Editing a nanobody against a yeast reductase

The target is 2,5-diamino-6-ribosylamino-4(3H)-pyrimidinone 5'-phosphate reductase, a riboflavin biosynthesis enzyme from Saccharomycetales.

Target sequence: MSTLVPLRDDLVPFLEPHLPRPLNKSKGLPFVTLTYAQSLDSMISAGKGKQTVISHLETKTMTHYLRSKHDGILVGAGTVVADDPGLNCRYKPEGDGVLSTPRPIVLDPRFRWNLTKESRVIKTATDGTGLAPWIIVNKGIRDQNREKVRMVESIGGKIIEIDNELSDNKQFQWSQVFTTLYSLGLGSIMVEGGATVINSLLEQPDLVDSVIITIGPVFLGNQGVQVSPNSTVALQNVSWWRGIQDSVLAGQLKK

The binder is a nanobody of 122 residues.

Starting design: EVQLVESGGGLVQPGRSLTLSCAASGFYVSQYVTGWYRQAPGKQRELVAAIFLTSAYYADSVKGRFTISRDNAKNSIYLQMNSLRPEDTALYYCALSVGGWNPVFLEDVNYWGQGTQVTVSS

Predicted structure:
Amino acid sequence: MSTLVPLRDDLVPFLEPHLPRPLNKSKGLPFVTLTYAQSLDSMISAGKGKQTVISHLETKTMTHYLRSKHDGILVGAGTVVADDPGLNCRYKPEGDGVLSTPRPIVLDPRFRWNLTKESRVIKTATDGTGLAPWIIVNKGIRDQNREKVRMVESIGGKIIEIDNELSDNKQFQWSQVFTTLYSLGLGSIMVEGGATVINSLLEQPDLVDSVIITIGPVFLGNQGVQVSPNSTVALQNVSWWRGIQDSVLAGQLKK
Amino acid sequence: EVQLVESGGGLVQPGRSLTLSCAASGFYVSQYVTGWYRQAPGKQRELVAAIFLTSAYYADSVKGRFTISRDNAKNSIYLQMNSLRPEDTALYYCALSVGGWNPVFLEDVNYWGQGTQVTVSS
């Protein structure tokens, strides 16, 4: 499914204050945008492992526009397993601007993603409509997965090992992830999901520079995959946009 | 290790053609924004042309005369320069940006070649 409707003119000035800027260059950190679509009852899918479409045509174009403004797009392993996404940008800039698509980044500590030549990210990299993925894994995982590593690297992707051997919970520290991506040349990262990634980043006001949430007019029910951080999280510098069906909230995490 | 090595510069008469080559190692040219910049004496370095995926961009001063291309098998990019003028005289640099968009600019370039001189004079 493929054709984007035109970007609404009123979305550009709405989004402009929240787009990437080199705010964190002196700290060696990228600009980080946390963005996702949710239901009225705060679900990002109808159920674990289910692919669920929430965004309307207008906000789908908005999402691709945002992708065109970021160097990387980051998701967790659960998202790629559930959705098999392309993680590319189909938005075309006006005039003579060069087409831009972000680098797909998958946070997959144990490298559980069973990617193949049929995976959409691999297809888009091969046909030139997207880039090969960078996959962030625990130290030692490359040696345990030589065939998959060779497949990804042969099309120009990377398998990036991050050393978290002293951590018992097998979770990367976000500052380490973002510092590593910055050192590799990515100045801005758009984080789209899944729920574990979103919930943990909602509690990181020092690392997340913009939050952009699409709200679709649907209740997905209590069997859905919920976004809910562990503690109260407030937003500041908030603005709202209303489309034909969806609403969009943009702002910053209150420190 | 990323390396960009330019070749093909030289002295040519106005109206003639020249092809610049940039051989890359340590990365796949198909996966990054790559392109050519030039710097004439006493001037700031300026974008000439860039290529990313299936798209190419050209500075207004070279549109219709220069063509950027990429050969993924040789991991190289090229600049075909036709109808050369004395004002095209400059040191030409191959460039790569990891961050993915419009050759906006010098601060977004992550890797530079050493440059190859093009001199257009009678």

The site on the target includes a polar stretch from S68 to D71, a loop from G97 to P102, the strand residues R103 and W134, and nearby loops around L131, G156 and G185.

All structures and outcomes here are computed predictions, untested by experiment. Numbering is sequential along each chain and follows no antibody scheme. Below, target residues are marked "target", and all others belong to the binder. Each mutant is made from, and compared with, the best design so far.

1. Q: W101 in CDR3 rests against target S100. What does W101T do? A: Predicted binding is improved, and the edit is kept. Threonine contacts target K69 and H70 and hydrogen-bonds to target D71. A small polar side chain probably suits this polar stretch better than a bulky ring.

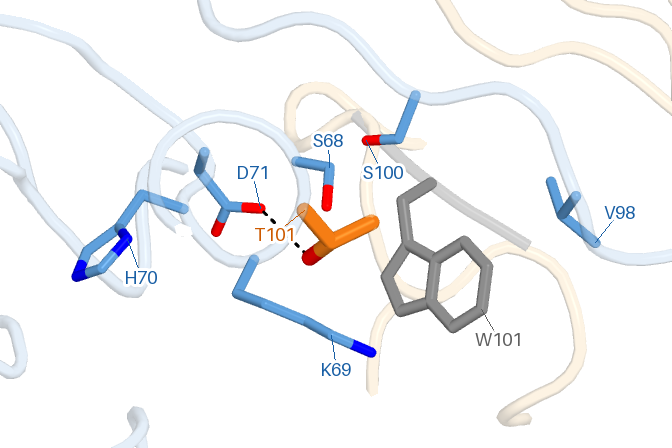
W101T near target K69, H70, D71 and S100, with the old side chain gray, the new one orange and target residues blue. Throughout, dashed lines are the polar contacts of just the one model drawn; the text follows the consensus of the predictions, so the two can differ.

2. Q: Y28 in CDR1 lies against target S154, I155 and G156, and L53 in CDR2 against target T101. How does Y28G+L53S fare? A: Predicted binding is greatly reduced. The binder cannot be placed reliably, perhaps because both edits remove packing surface.

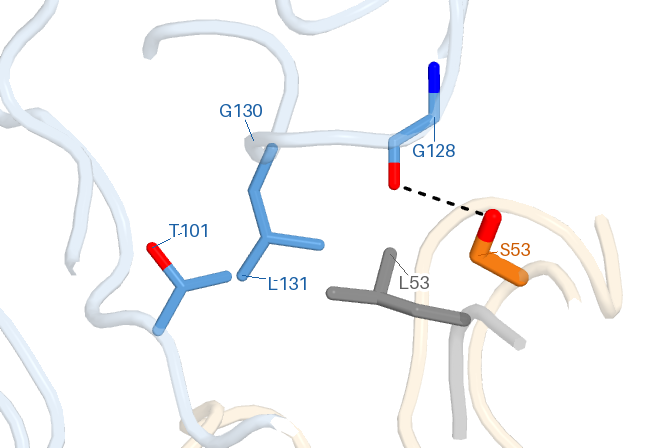
L53S near target T101, G128, G130 and L131.

3. Q: V33 in CDR1 has no consistent target contact, while the backbone of G100 in CDR3 hydrogen-bonds to target S100. What follows from V33I+G100T? A: The pair improves predicted binding and is carried forward. The T100 hydroxyl bonds to the backbone of target H70, D71 and T101, and its own backbone bonds to target D71 and S100. I33 still lacks a consistent contact, so threonine is the likelier cause, though it is not tested alone.

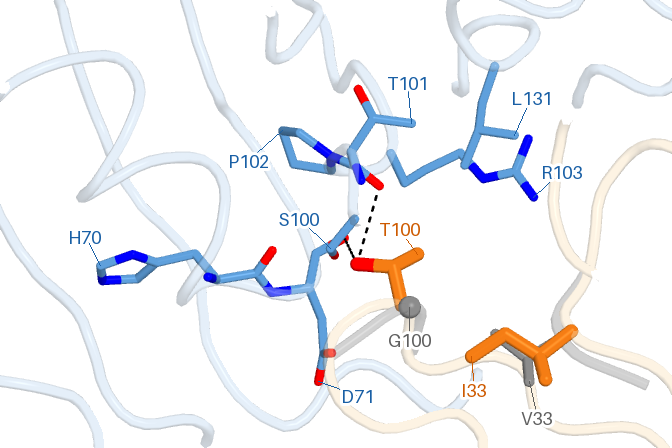
V33I+G100T with target H70, D71, S100 and T101.

4. Q: In CDR1, S30 grazes target L131, and Y32 grazes target R103, W134, G156 and K158. What about S30N+Y32R? A: Predicted binding is sharply reduced. N30 remains marginal, while R32 brings a positive charge near target R103, suggesting repulsion. Binder V98 also loses contact with target W134.

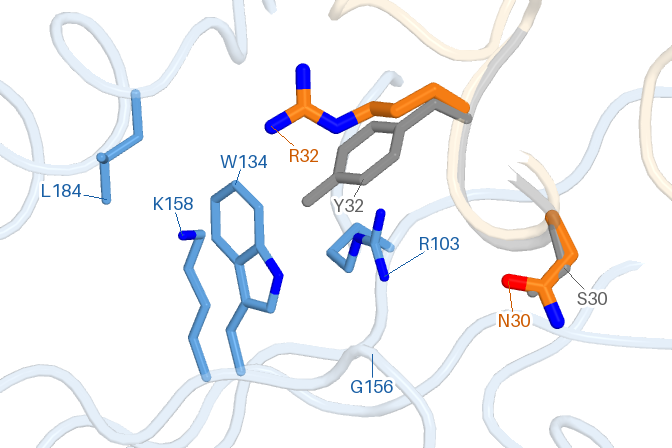
S30N+Y32R with target R103, W134 and K158.

5. Q: Y32 only brushes the patch around target W134. What happens with Y32W? A: There is a large reduction in predicted binding. Tryptophan settles against target W134, while binder V98 loses that contact. The larger ring may disturb more useful packing by CDR3.

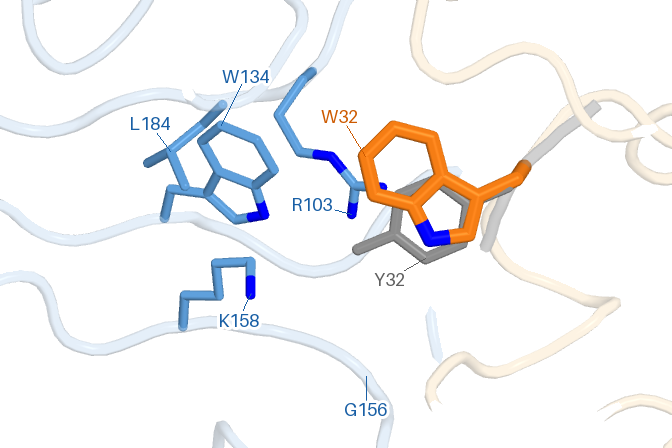
Y32W beside target R103, W134 and L184.

6. Q: Y28 now touches target G156, and F105 in CDR3 has no lasting target contact. What does Y28I+F105S do? A: Predicted binding is improved, and both edits stay. I28 contacts target I155 and G156, while S105 still has no regular partner. Compact hydrophobic packing at this helix end may help, but the two effects cannot be separated.

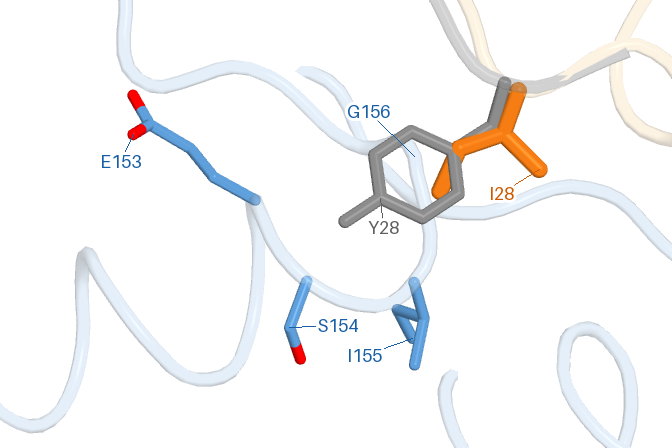
Y28I beside target S154, I155 and G156.

7. Q: V98 in CDR3 contacts target W134 and G185, while T101 touches target K69 and H70 and bonds to target D71. How does V98L+T101Q compare? A: It reduces predicted binding. L98 keeps only target G185. Q101 adds hydrogen bonds to target S100 and the backbone of target S68 and H70, but lacks the side-chain bond to target D71. The new bonds apparently do not repay the losses.

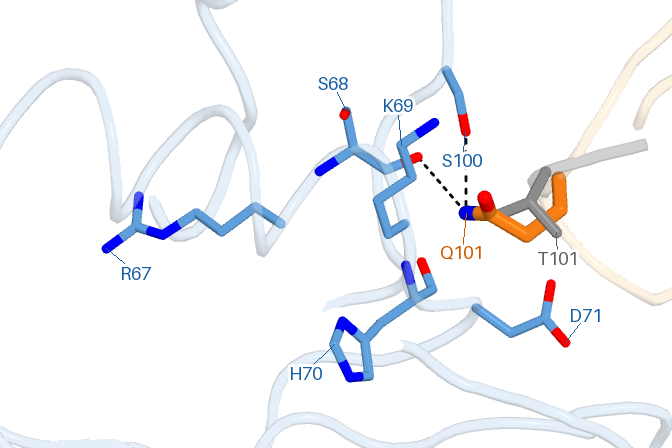
T101Q among target S68, H70, D71 and S100.

8. Q: In CDR3, G99 skims target D71 and G185, and P103 rests on target V98. What comes of G99R+P103S? A: Predicted binding is reduced. R99 forms a salt bridge with target D71, but S103 loses the proline's contact. Replacing glycine and proline may also change the loop's preferred shape.

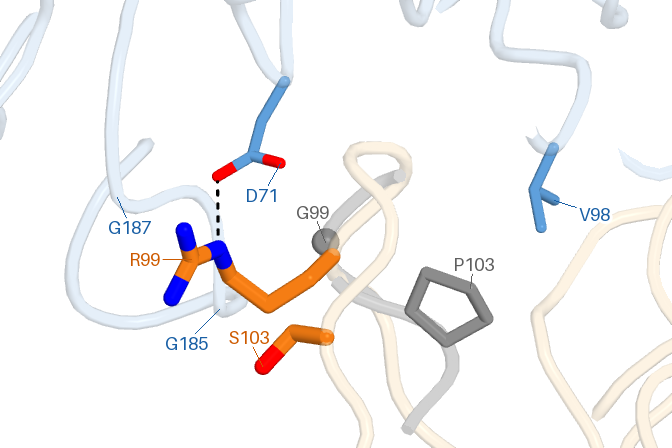
G99R+P103S with target D71, V98 and G185.

9. Q: S55 in CDR2 touches target L99, and the T101 hydroxyl bonds to target D71. What is the effect of S55G+T101R? A: This mutant has reduced predicted binding. R101 makes a salt bridge with target D71, but G55 only grazes target V98, and L53 and Y57 also let go of target L99. A looser CDR2 may outweigh the charge pairing.

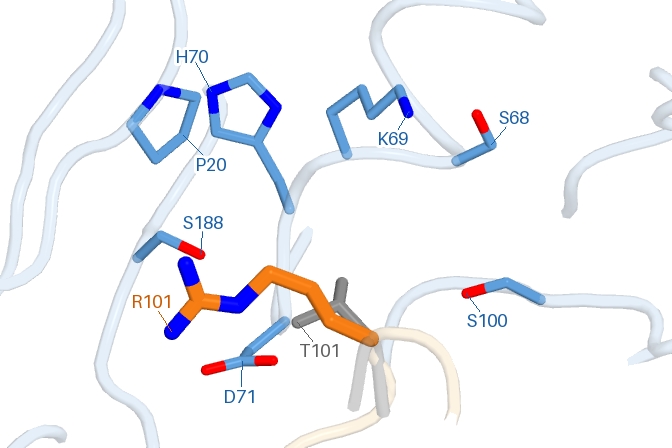
T101R near target K69, H70 and D71.

10. Q: Y32 lightly touches the patch around target R103, and the T100 hydroxyl bonds to the target backbone. What about Y32H+T100I? A: Predicted binding is greatly reduced. H32 just brushes target R103. I100 lies against target D71, T101 and P102 and keeps its backbone bonds, but has no hydroxyl to offer, which probably contributes to the loss.

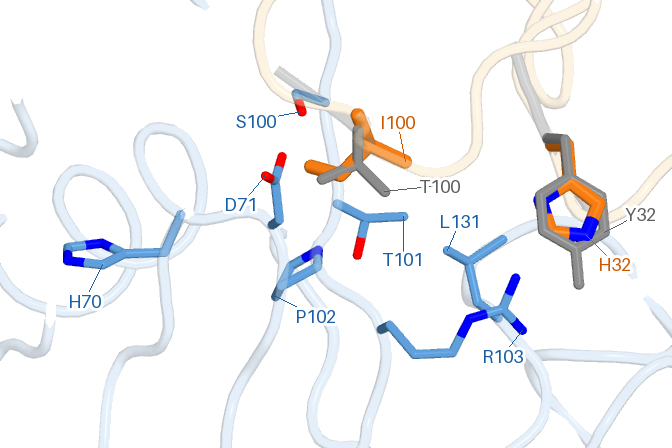
Y32H+T100I with target D71, T101, P102 and R103.

11. Q: In CDR2, L53 lies along target L99, S100 and T101, and Y57 hydrogen-bonds to the backbone of target L99. How does L53V+Y57F fare? A: The pair sharply reduces predicted binding. V53 contacts target G128 instead, and F57 meets target V98 without the hydrogen bond. Shorter reach and the missing hydroxyl likely loosen the hold on this loop.

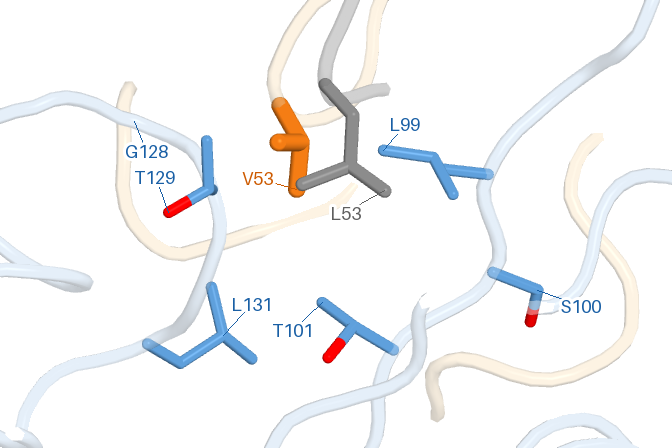
L53V near target L99, S100, T101 and G128.

12. Q: Q31 in CDR1 hydrogen-bonds to target R103 and the backbone of target A132, and touches target L131. What does Q31K do? A: Predicted binding is greatly reduced, and no reliable placement emerges. Lysine's side chain cannot accept a hydrogen bond as glutamine's does, and its charge probably repels target R103.

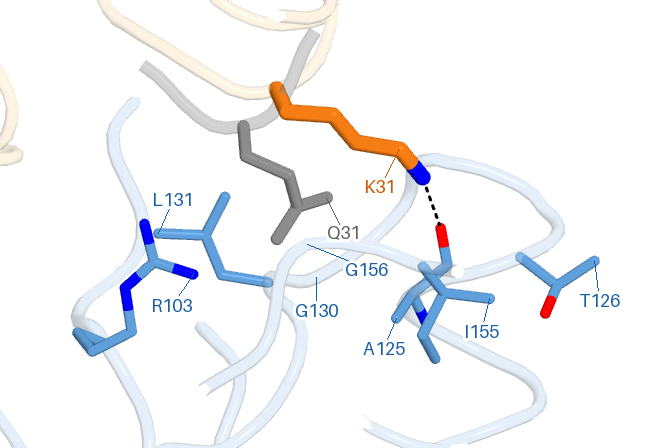
Q31K near target R103, L131 and G156.

13. Q: I28 contacts target I155 and G156, and T100 bonds to the backbone of target H70, D71 and T101. What follows from I28Y+T100K? A: Predicted binding is much reduced. Y28 adds contact with target S154, and K100 forms a salt bridge with target D71. That pairing seems a poor substitute for threonine's bonds, although restoring tyrosine may also cost something.

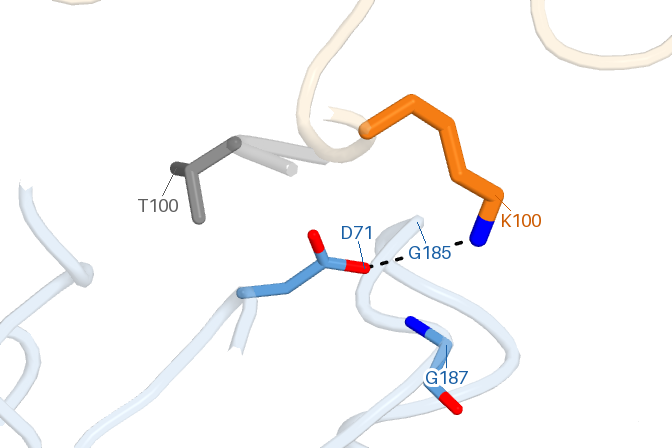
T100K near target D71, G185 and G187, with the old binder laid onto the new pose.

14. Q: Q31 bonds to target R103 and A132, and L53 lines the target loop from L99 to T101. What happens with Q31Y+L53Y? A: A large reduction in predicted binding follows. The binder's position is too uncertain for contacts to explain it, though the rings may be too bulky.

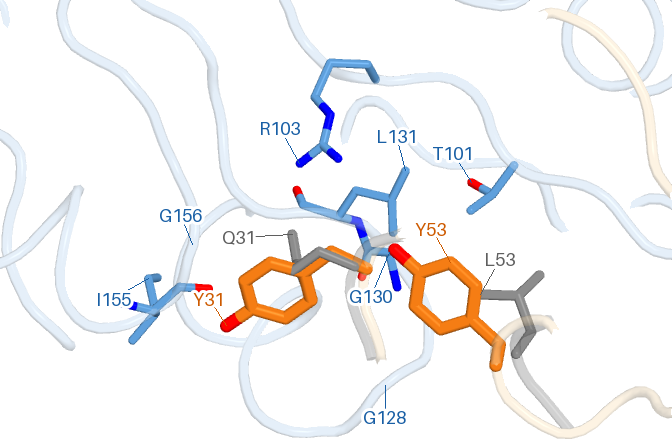
Q31Y+L53Y near target T101, R103 and L131, with the mutant laid onto the earlier design's pose.

15. Q: T101 sits against target K69 and H70 and bonds to target D71. How does T101Y compare? A: Predicted binding is reduced. Tyrosine only skims this stretch and loses the bonds to target D71. As with the original tryptophan, a ring seems to fit less well than threonine.

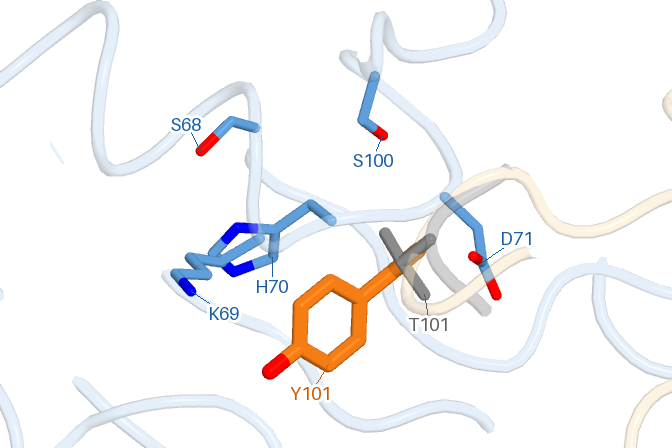
T101Y beside target S68, K69, D71 and S100.

16. Q: T54 in CDR2 grazes target L99, and the T100 hydroxyl bonds to the target backbone. What comes of T54Y+T100R? A: The edits greatly reduce predicted binding. Y54 bonds to the backbone of target D127 and touches target G128. R100 forms a salt bridge with target D71 and bonds to target S68 and S100. However, binder T101 loses its side-chain bond to target D71, and Y57 its bond to target L99, suggesting that the larger residues disrupt a better arrangement.

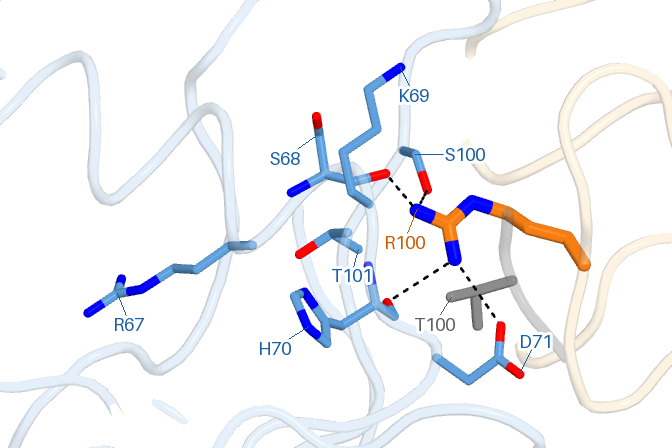
T100R among target S68, D71 and S100.

17. Q: Y32 brushes the patch around target R103 and W134, and Y57 bonds to the backbone of target L99. What does Y32Q+Y57D do? A: Predicted binding is sharply reduced. Q32 grazes only target R103. D57 touches target V98 but loses the bond to target L99, probably because aspartate is shorter and lacks the hydroxyl. Either edit could account for the result.

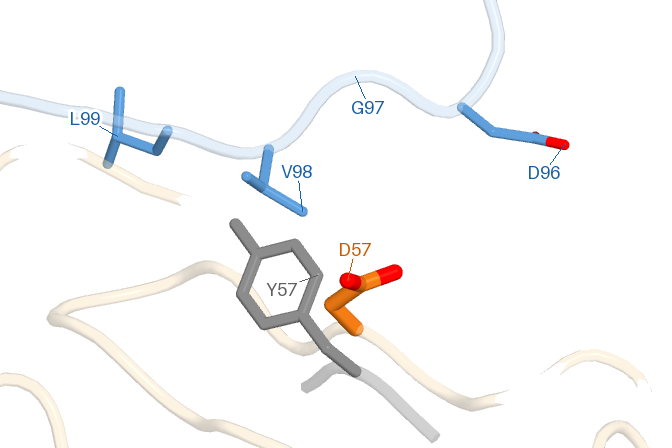
Y57D near target D96, V98 and L99.

The best design overall is mutant 6, which carries Y28I+V33I+G100T+W101T+F105S. Its predicted binding is greatly improved over the start, and its interface is modelled with confidence.

Final design: EVQLVESGGGLVQPGRSLTLSCAASGFIVSQYITGWYRQAPGKQRELVAAIFLTSAYYADSVKGRFTISRDNAKNSIYLQMNSLRPEDTALYYCALSVGTTNPVSLEDVNYWGQGTQVTVSS

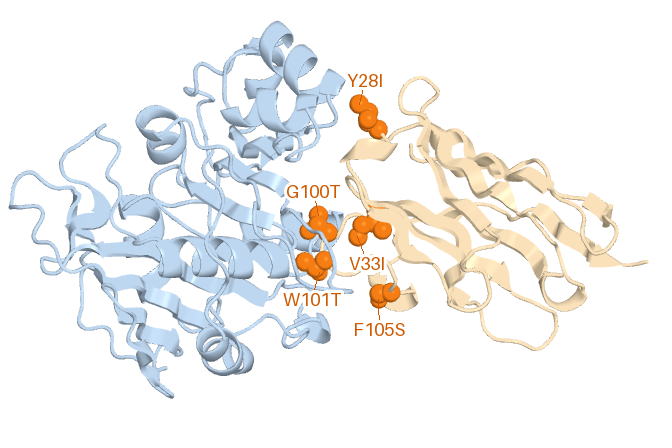
The final complex, with the target pale blue, the binder pale orange and side chains that differ from the start as orange spheres.

The predictions favor small hydroxyl-bearing side chains in CDR3, with T100 bonding to the target backbone and T101 to target D71. In CDR1 they favor a neutral amide, Q31, against target R103 and A132, along with a compact hydrophobic I28 and tyrosine at 32, despite its light contact. L53, S55, Y57 and P103 hold the target loop around L99 through packing and the tyrosine hydroxyl, while F52 covers target L131 and binder V98 covers target W134. Single edits support the choices at 31, 32 and 101; the rest are inferred from paired edits or contacts.

The predictions disfavor positive charge near target R103, long or bulky side chains at 100 and 101, and trimming the CDR2 residues that grip the loop. Every mutant that adds a salt bridge to target D71 has reduced predicted binding, though each carries a second edit. This site appears to prefer short, well-placed hydrogen bonds to added charge.